Side-chain replacements in a minibinder against an NmrA-like domain-containing protein

The target, an NmrA-like domain-containing protein from Dothideomycetes, was represented by this sequence: MYIDFVPSLVGTENIIRGPAGSGRVSIVAREDIARLAAAVLADPDRYVGVTYDVTGREALSMEEIAATIGAARGREVRFYDETVEEAYASREGYGVPGWQLDAWVSTYTAIRSGILAPVSNALEYVTGRAPMTLAEYFGANPE

The starting minibinder had 86 residues: QESKIFLRVDFDPNRLKITVRRIDDDDDNEVKVGKAKISITPKSFFFKEDAYEFLDLLEDELESENISEEQLKLLLKQIDKLKEEL

Modelled complex:
């Protein structure tokens, strides 16, 4: 999950909804991913044979993400923990193919599983600068 | 004799991963750029807009790197080609 998408998750009534449970995700800005990629492309022989897991600096629950958006907007944003069945039903009206619904819902179920929670230091190690947090992103990219 | 390097950036919504490997064969459908190779496959993106925005950001970040003007020109040309193919 990219930080850049996070504002678009807020639906009607300032609610983010999805089957994430109490899971956490180490969200990362696309700019930070690009910084790592550029550093590797600038000196590729140095990094041959290495695989980096690119993560953000902190693992956040969806409740914490909603609270951070709410603070940035000056109004409450909440998270509603859907069941998987609810998540498909609530998205049915978008009229998208089944694989798109699967992709949307799987983002949240991956968070619920804990697989997205680990934090790596790859960005700081390669580039000398840690990735931005969600709060820092809003400070640099006001709405 | 220069080694060819493959950089793969996966935009799977479930995980983000950068892999660097040598290019060992020529059955590859990716664009080659100097010592490096940038690969973006359609099934790695659920949204084309994410791929475009990433490539724009990558171009900006490359311009701040300490690389030769010749290498920068090659990389930017190949990134532009990737954007046209999306």
């Amino acid at each position: 999950m990219y930080i850049d998408f996070v504002p678009s998750l807020v639906g009607t009534e300032n609610i983010i909804r999805g089957p994430a449970g109490s899971g956490r995700v180490s969200i990362v800005a696309r700019e930070d991913i690009a910084r790592l990629a550029a550093a590797v492309l600038a000196d590729p022989d140095r990094y041959v044979g290495v695989t980096y897991d690119v993560t953000g600096r902190e693992a956040l629950s969806m409740e914490e993400i909603a609270a951070t958006i709410g603070a940035a907007r000056g109004r409450e944003v909440r998270f509603y923990d859907e069941t998987v069945e609810e998540a498909y039903a609530s998205r049915e009206g978008y009229g998208v193919p089944g694989w798109q619904l699967d992709a949307w819902v799987s983002t949240y179920t991956a968070i619920r599983s804990g697989i997205l929670a680990p934090v790596s230091n790859a960005l700081e190690y390669v580039t000398g600068r840690a990735p931005m947090t969600l709060a820092e992103y809003f400070g640099a990219n006001p709405e | 004799q220069e080694s060819k390097i493959f950089l793969r950036v996966d935009f799977d919504p479930n995980r983000l991963k950068i892999t660097v490997r040598r290019i060992d064969d020529d059955d590859d459908n990716e664009v080659k750029v100097g010592k490096a190779k940038i690969s973006i496959t359609p099934k790695s993106f659920f949204f084309k807009e994410d791929a475009y925005e990433f490539l724009d950001l990558l171009e900006d970040e490359l311009e701040s790197e300490n690389i030769s003007e010749e290498q920068l020109k090659l990389l930017l040309k190949q990134i532009d080609k990737l954007k046209e193919e999306l």

The site comprised a largely nonpolar helical face of the target, from R30 to A42, and a neighbouring strand, G49 to D53, which paired with the binder's second strand. All structures and effects on binding were computed, not measured. Each design was made from, and compared with, the best so far, termed the baseline.

1. S44→Q altered a loop residue with no lasting contact, and E61→F a first-helix residue lying against target A34 and R35. No change in affinity was predicted. F61 kept both contacts and added target E31, suggesting that the negative charge was dispensable.

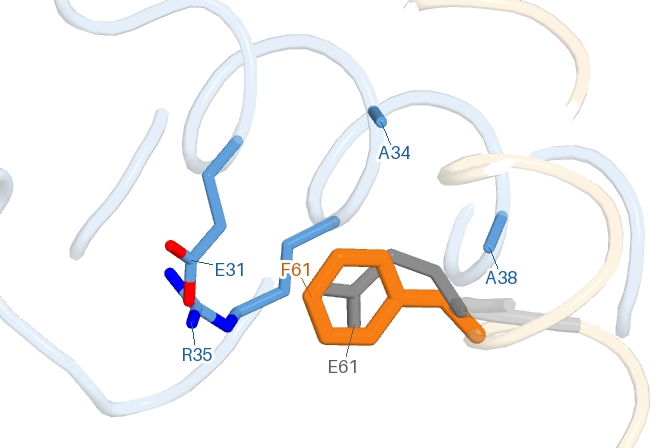
E61→F beside target E31, A34 and R35, with the old side chain gray, the new orange and target residues blue. In every panel, a dashed line is a polar contact in that particular model; a bond that most other predictions lack is treated as absent in the text.

2. V9→L changed a first-strand residue grazing target I33, and V20→A a second-strand residue against target V40, Y47 and V48. Modelled association was on par with the baseline. L9 made no lasting contact, while A20 retained only target Y47 and a backbone hydrogen bond to G49, which apparently sufficed.

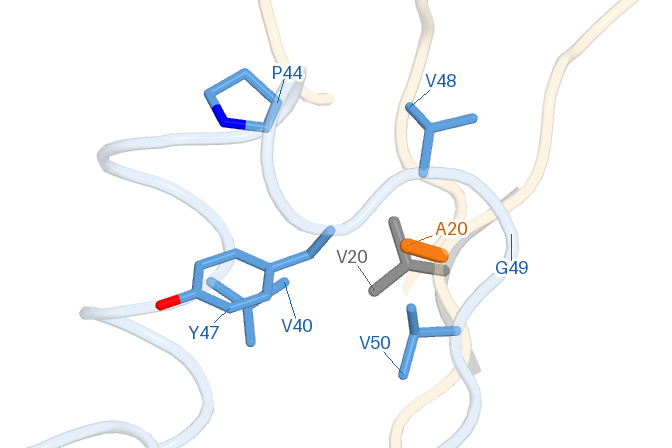
V20→A near target V40, Y47, V48 and G49.

3. F46→Y replaced a loop residue on target A103, and E53→L a helical residue salt-bridged to target R30. The computed interface became neither stronger nor weaker. Both kept their partners, although the bridge disappeared and binder F11 left target Y2. That charge pair probably contributed little.

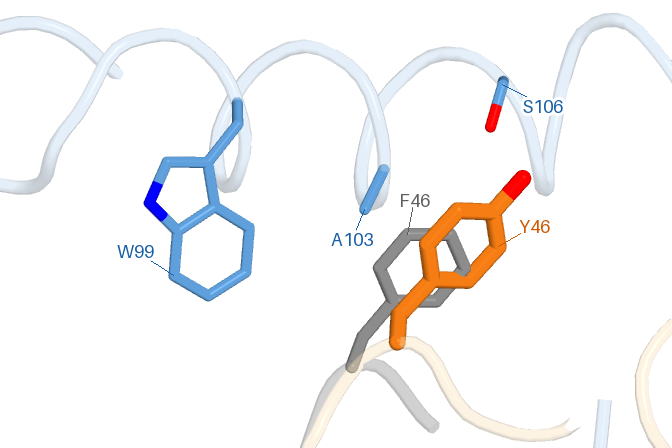
F46→Y near target W99, A103 and S106.

4. I5→A shortened a loop residue on target P44 and V48, and K17→N a strand residue on target T51. These made for an essentially unchanged binder in prediction. A5 still reached target P44 and N17 target T51, so neither longer side chain seemed necessary.

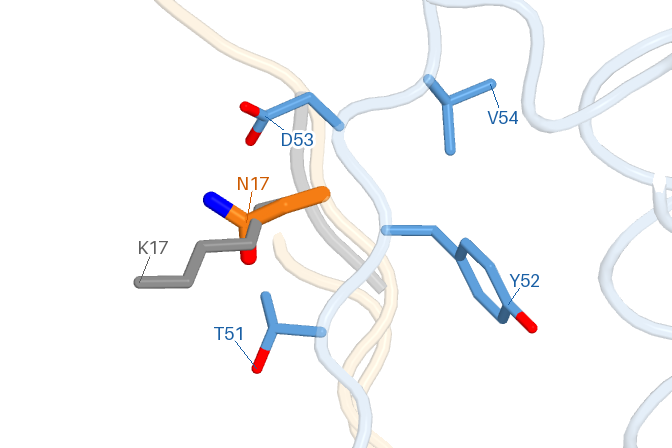
K17→N beside target T51 to V54.

5. I5→A, again at target P44 and V48, was paired with F47→L, in a loop brushing target Q100. Predicted affinity stayed about the same. Neither new residue held a contact, and binder F46 left target A103, implying that these loop contacts were peripheral.

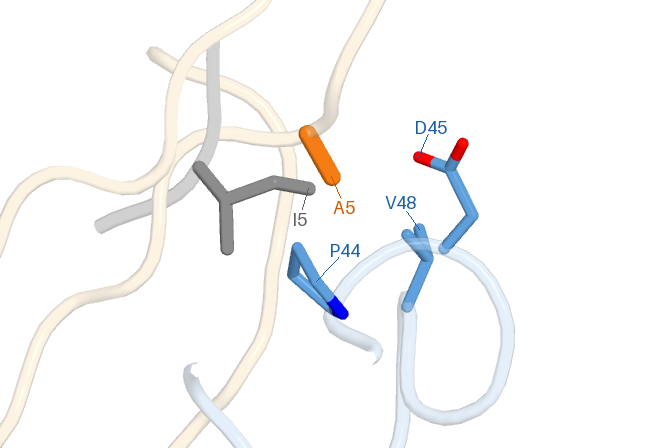
I5→A near target P44, D45 and V48.

6. K17→V replaced the lysine on target T51, and S44→T the unengaged loop serine. Computed association matched the baseline. V17 only skimmed target T51 to D53, and T44 stayed unengaged. Strand pairing relies on backbone atoms, which may explain the tolerance at position 17.

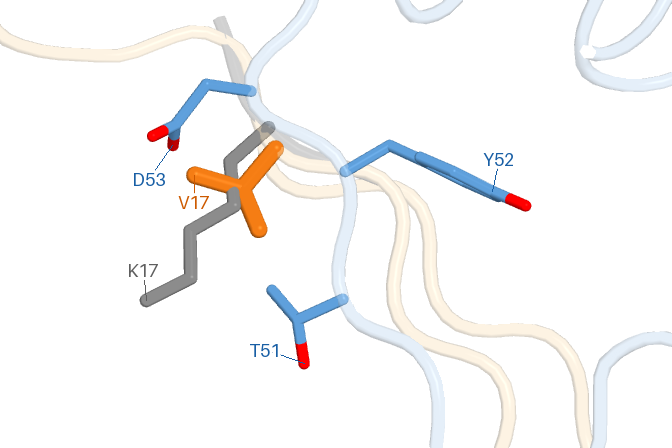
K17→V beside target T51, Y52 and D53.

7. L7→A and L58→K replaced strand and helix leucines that both met target A37 and L41, with L58 also covering target A38. The predicted interface became far weaker, and the binder could not be placed reliably. Lost nonpolar bulk or a charge forced against a hydrophobic patch could have been responsible; the two were not separated.

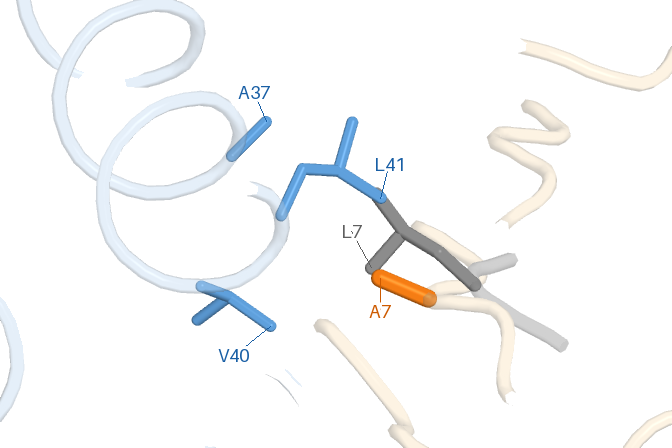
L7→A near target A37, V40 and L41.

8. P13→A, L16→M, F54→M and L57→V came together. P13 had grazed target M1, T107 and L116; L16 had met target Y2 and I33, F54 target I33 and A34, and L57 target R30 and E31. The result was a comparable binder in the model. A13 remained marginal, M16 added packing against target V54, M54 traded target A34 for R30, and V57 added target A34. Preserved nonpolar character probably explained the tolerance.

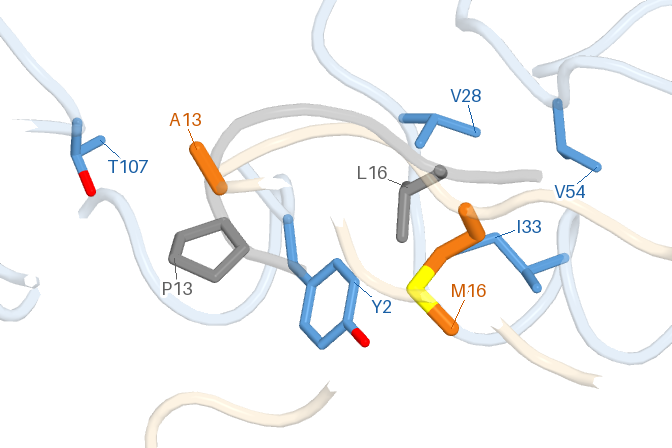
L16→M and P13→A near target Y2, I33, V54 and T107.

9. K17→R changed the residue on target T51, and I38→R a third-strand residue on target L41. A loss in affinity was predicted. R17 gained a salt bridge to target D53, but R38 disengaged, and binder F46 and L57 left target A103 and E31, respectively. Lost hydrophobic packing plausibly outweighed the new bridge.

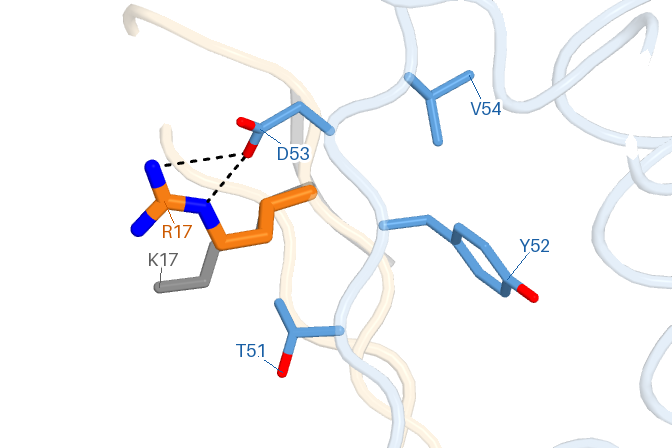
K17→R beside target T51 and D53.

10. I18→L altered a strand residue against target L36, A37 and V54, and V20→I one against target V40, Y47 and V48. Modelled association was level with the baseline. L18 rested on target L36 and I20 on target V40 and Y52, while binder I5 and K17 lost some packing. The backbone hydrogen bonds survived, perhaps cushioning the rearrangement.

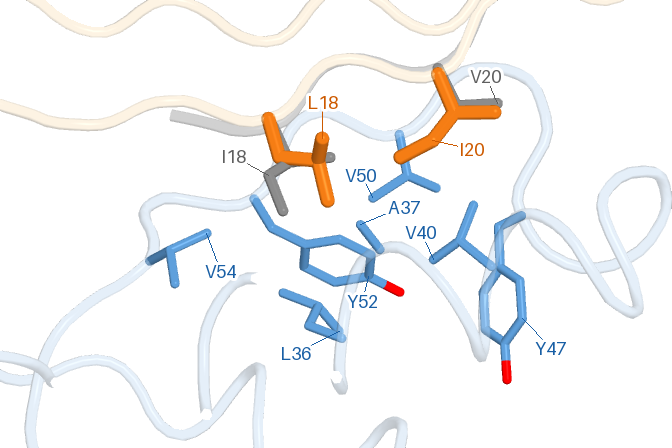
I18→L and V20→I near target L36, V40 and Y52.

11. I18→F, at target L36, A37 and V54, accompanied the loop replacements F46→L, at target A103, E65→P, at target A38 and A42, and I67→M, at target A42. The computed interface weakened. F18 added target I33 and M67 kept its partner, but L46 and P65 lost theirs. Those losses, or crowding by the ring, may have contributed.

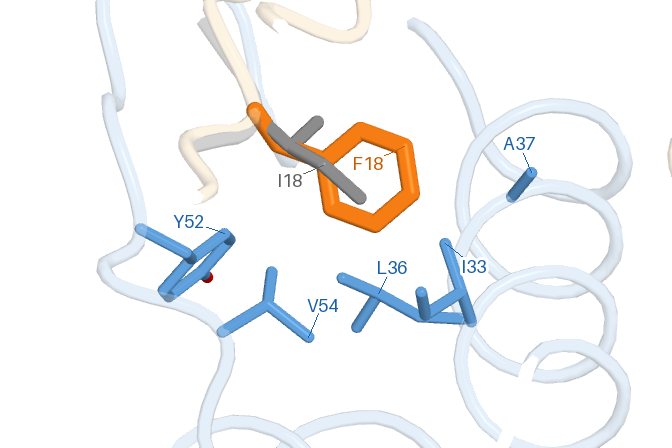
I18→F among target I33, L36, A37 and V54.

12. L7→V, P13→F, N14→E and E61→Q were combined. L7 had rested on target A37 and L41, P13 lightly on target M1, T107 and L116, N14 on target A110, and E61 on target A34 and R35. They made for a better predicted binder, which became the baseline. V7 now met target P44 and V48 in place of binder I5; binder V9 gained target V40 and L41, and binder F11 moved from target Y2 to A37. F13 grazed target Y2, E14 disengaged and Q61 kept its partners. The first strand appeared to have reseated along the hydrophobic face, although no single replacement could be credited.

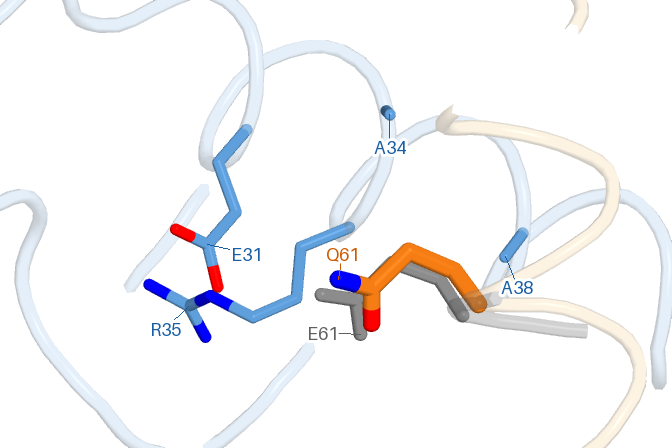
E61→Q near target A34, R35 and A38.

13. I40→V and K43→Y changed third-strand and loop residues, neither in lasting contact with the target. Predicted affinity fell below the new baseline. The new residues were equally unengaged, so contacts did not explain the loss.

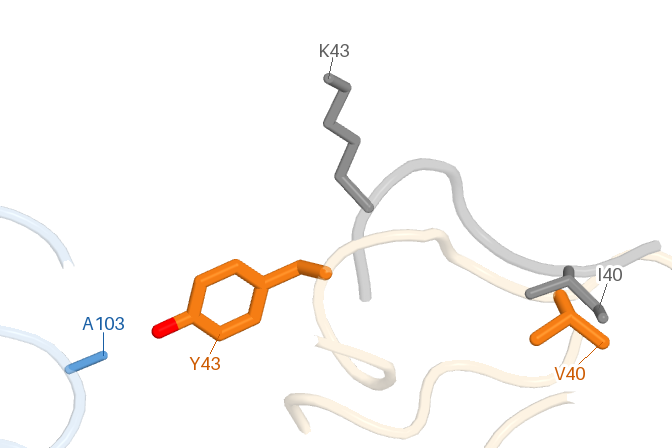
K43→Y and I40→V with target A103, the old binder overlaid on the new pose.

14. I38→L, at target L41, was paired with K43→Y at the unengaged loop position. Association was disfavored in the model. Neither new residue held a contact, though binder I5 gained target D45. Isoleucine's shape may have mattered, but K43→Y, shared with the preceding design, was also suspect.

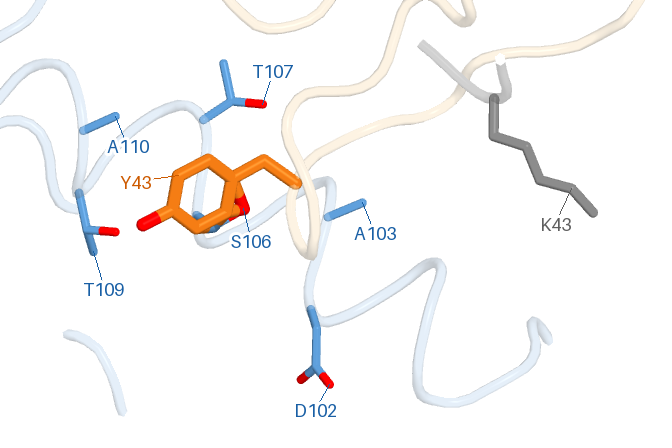
K43→Y with target A103, S106 and T107, the old binder overlaid on the new pose.

15. F11→Y, R22→A, A36→F and I67→V replaced residues touching target A37, V48 (faintly), P44 and A42, respectively. The predicted interface became weaker. The binder shifted: Y11 and A22 made no lasting contact, F36 met target D45, and V67 stayed on target A42. Binder D50 and Q71 gained contacts, but V7 and V9 lost packing, suggesting that added bulk or polarity had unseated the first strand.

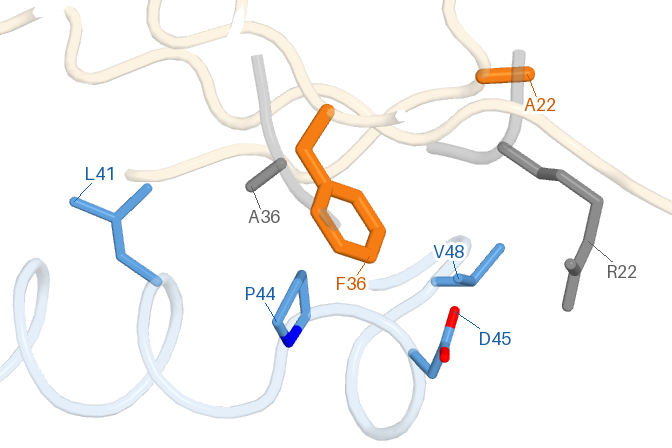
A36→F and R22→A near target P44, D45 and V48.

16. F13→M, A36→L, F54→K and I67→L were made together. F13 had grazed target Y2, A36 had met target P44, F54 target I33, A34 and A37, and I67 target A42. These made for a far worse predicted binder, with no dependable placement. Burying lysine on a nonpolar patch, where methionine had been tolerated, was a plausible but unisolated cause.

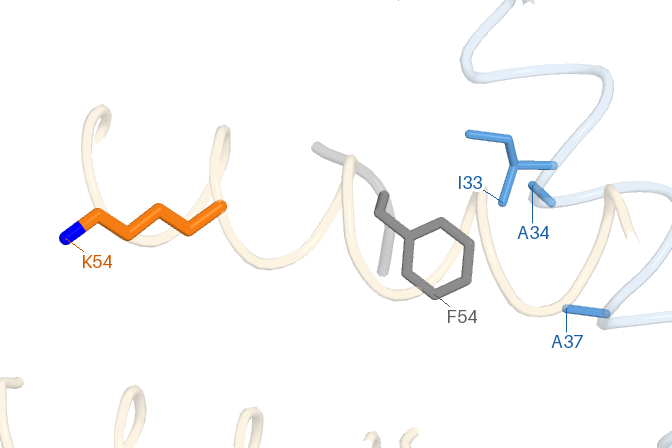
F54→K against target I33, A34 and A37, the variant overlaid on the earlier design's pose.

17. S39→V and S44→Q replaced third-strand and loop serines that lacked lasting contacts. A gain in affinity was predicted, and both entered the baseline. Neither new residue engaged the target, but binder F11 added target L41. Valine's preference for strands may have steadied the sheet; S44→Q had brought no gain in design 1, albeit in another context.

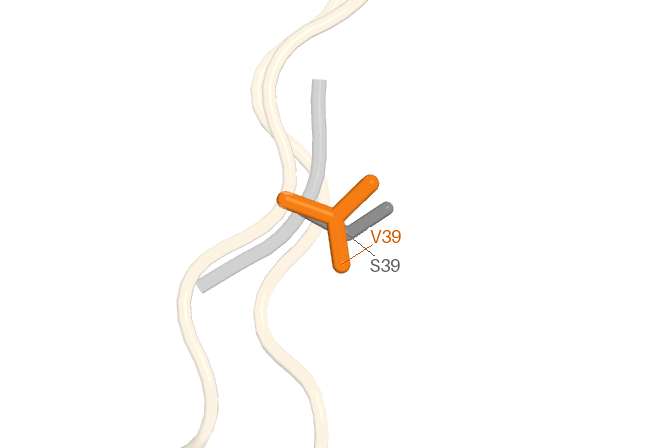
S39→V, with no target residue close enough to be drawn.

18. K35→R changed a loop residue salt-bridged to target D45, and P42→V an unengaged loop proline. Computed association was disfavored relative to the baseline. R35 kept the bridge and V42 remained unengaged, but binder V7 and F46 left target P44 and W99, respectively. Removing proline may have loosened the loop.

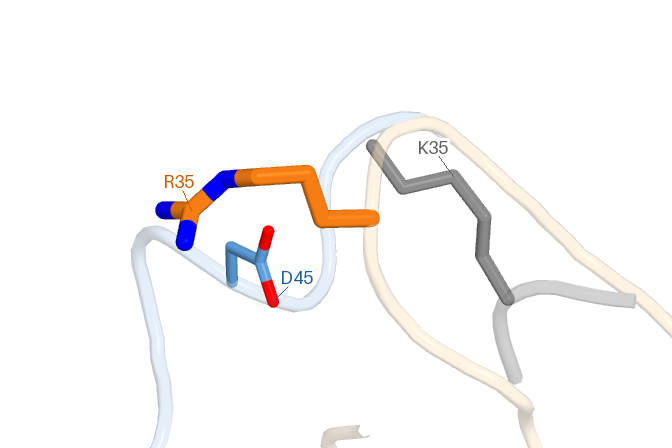
K35→R beside target D45, the old binder overlaid on the new pose.

19. F11→Y, I18→L, V20→F and D50→S were combined. F11 had covered target A37 and L41, I18 target L36, A37 and V54, and V20 target Y47 and V48; D50 had met target F5 and formed a salt bridge with target R30. The modelled interface became far weaker. In a shifted pose, Y11 disengaged, L18 kept its contacts, F20 turned to target V40, and S50 lost the bridge. Binder V9, T19 and A36 also lost contacts. As in design 15, tyrosine's hydroxyl may have suited the nonpolar face poorly, though the bulky F20 and the missing bridge were also candidates.

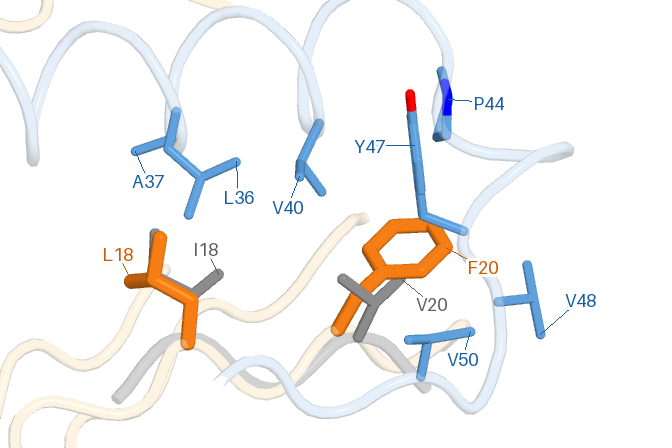
I18→L and V20→F near target L36, V40, Y47 and V48.

The best overall was design 17, predicted to bind far better than the start. It carried L7→V, P13→F, N14→E, S39→V, S44→Q and E61→Q: QESKIFVRVDFDFERLKITVRRIDDDDDNEVKVGKAKIVITPKQFFFKEDAYEFLDLLEDQLESENISEEQLKLLLKQIDKLKEEL

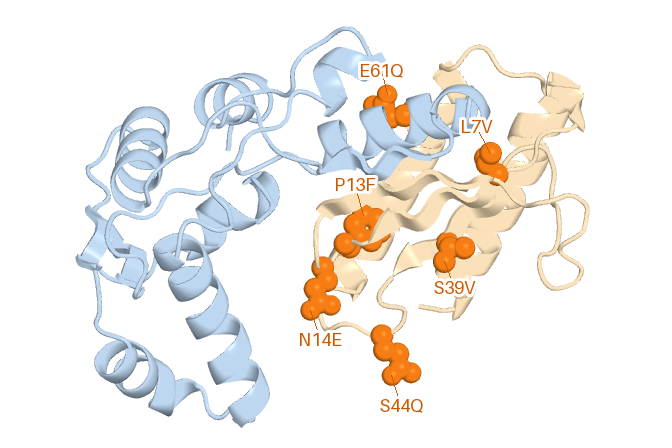
The final complex, with the target pale blue, the binder pale orange and side chains differing from the start as orange spheres.

The predictions favored nonpolar cover of the target from I33 to V48: compact valines at binder positions 7 and 9, and larger hydrophobic residues at 11, 38, 54 and 58. Binder L16, I18 and V20 supplied backbone pairing and accepted modest nonpolar replacements. Salt bridges from binder K35 and D50 to target D45 and R30 flanked this core, and positions outside the interface also appeared to matter.

Because replacements always came in groups, the warnings remained inferences. The predictions argued against positive charge at binder positions 38, 54 and 58, tyrosine at 11 and 43, and aromatic bulk at 18, 20 and 36.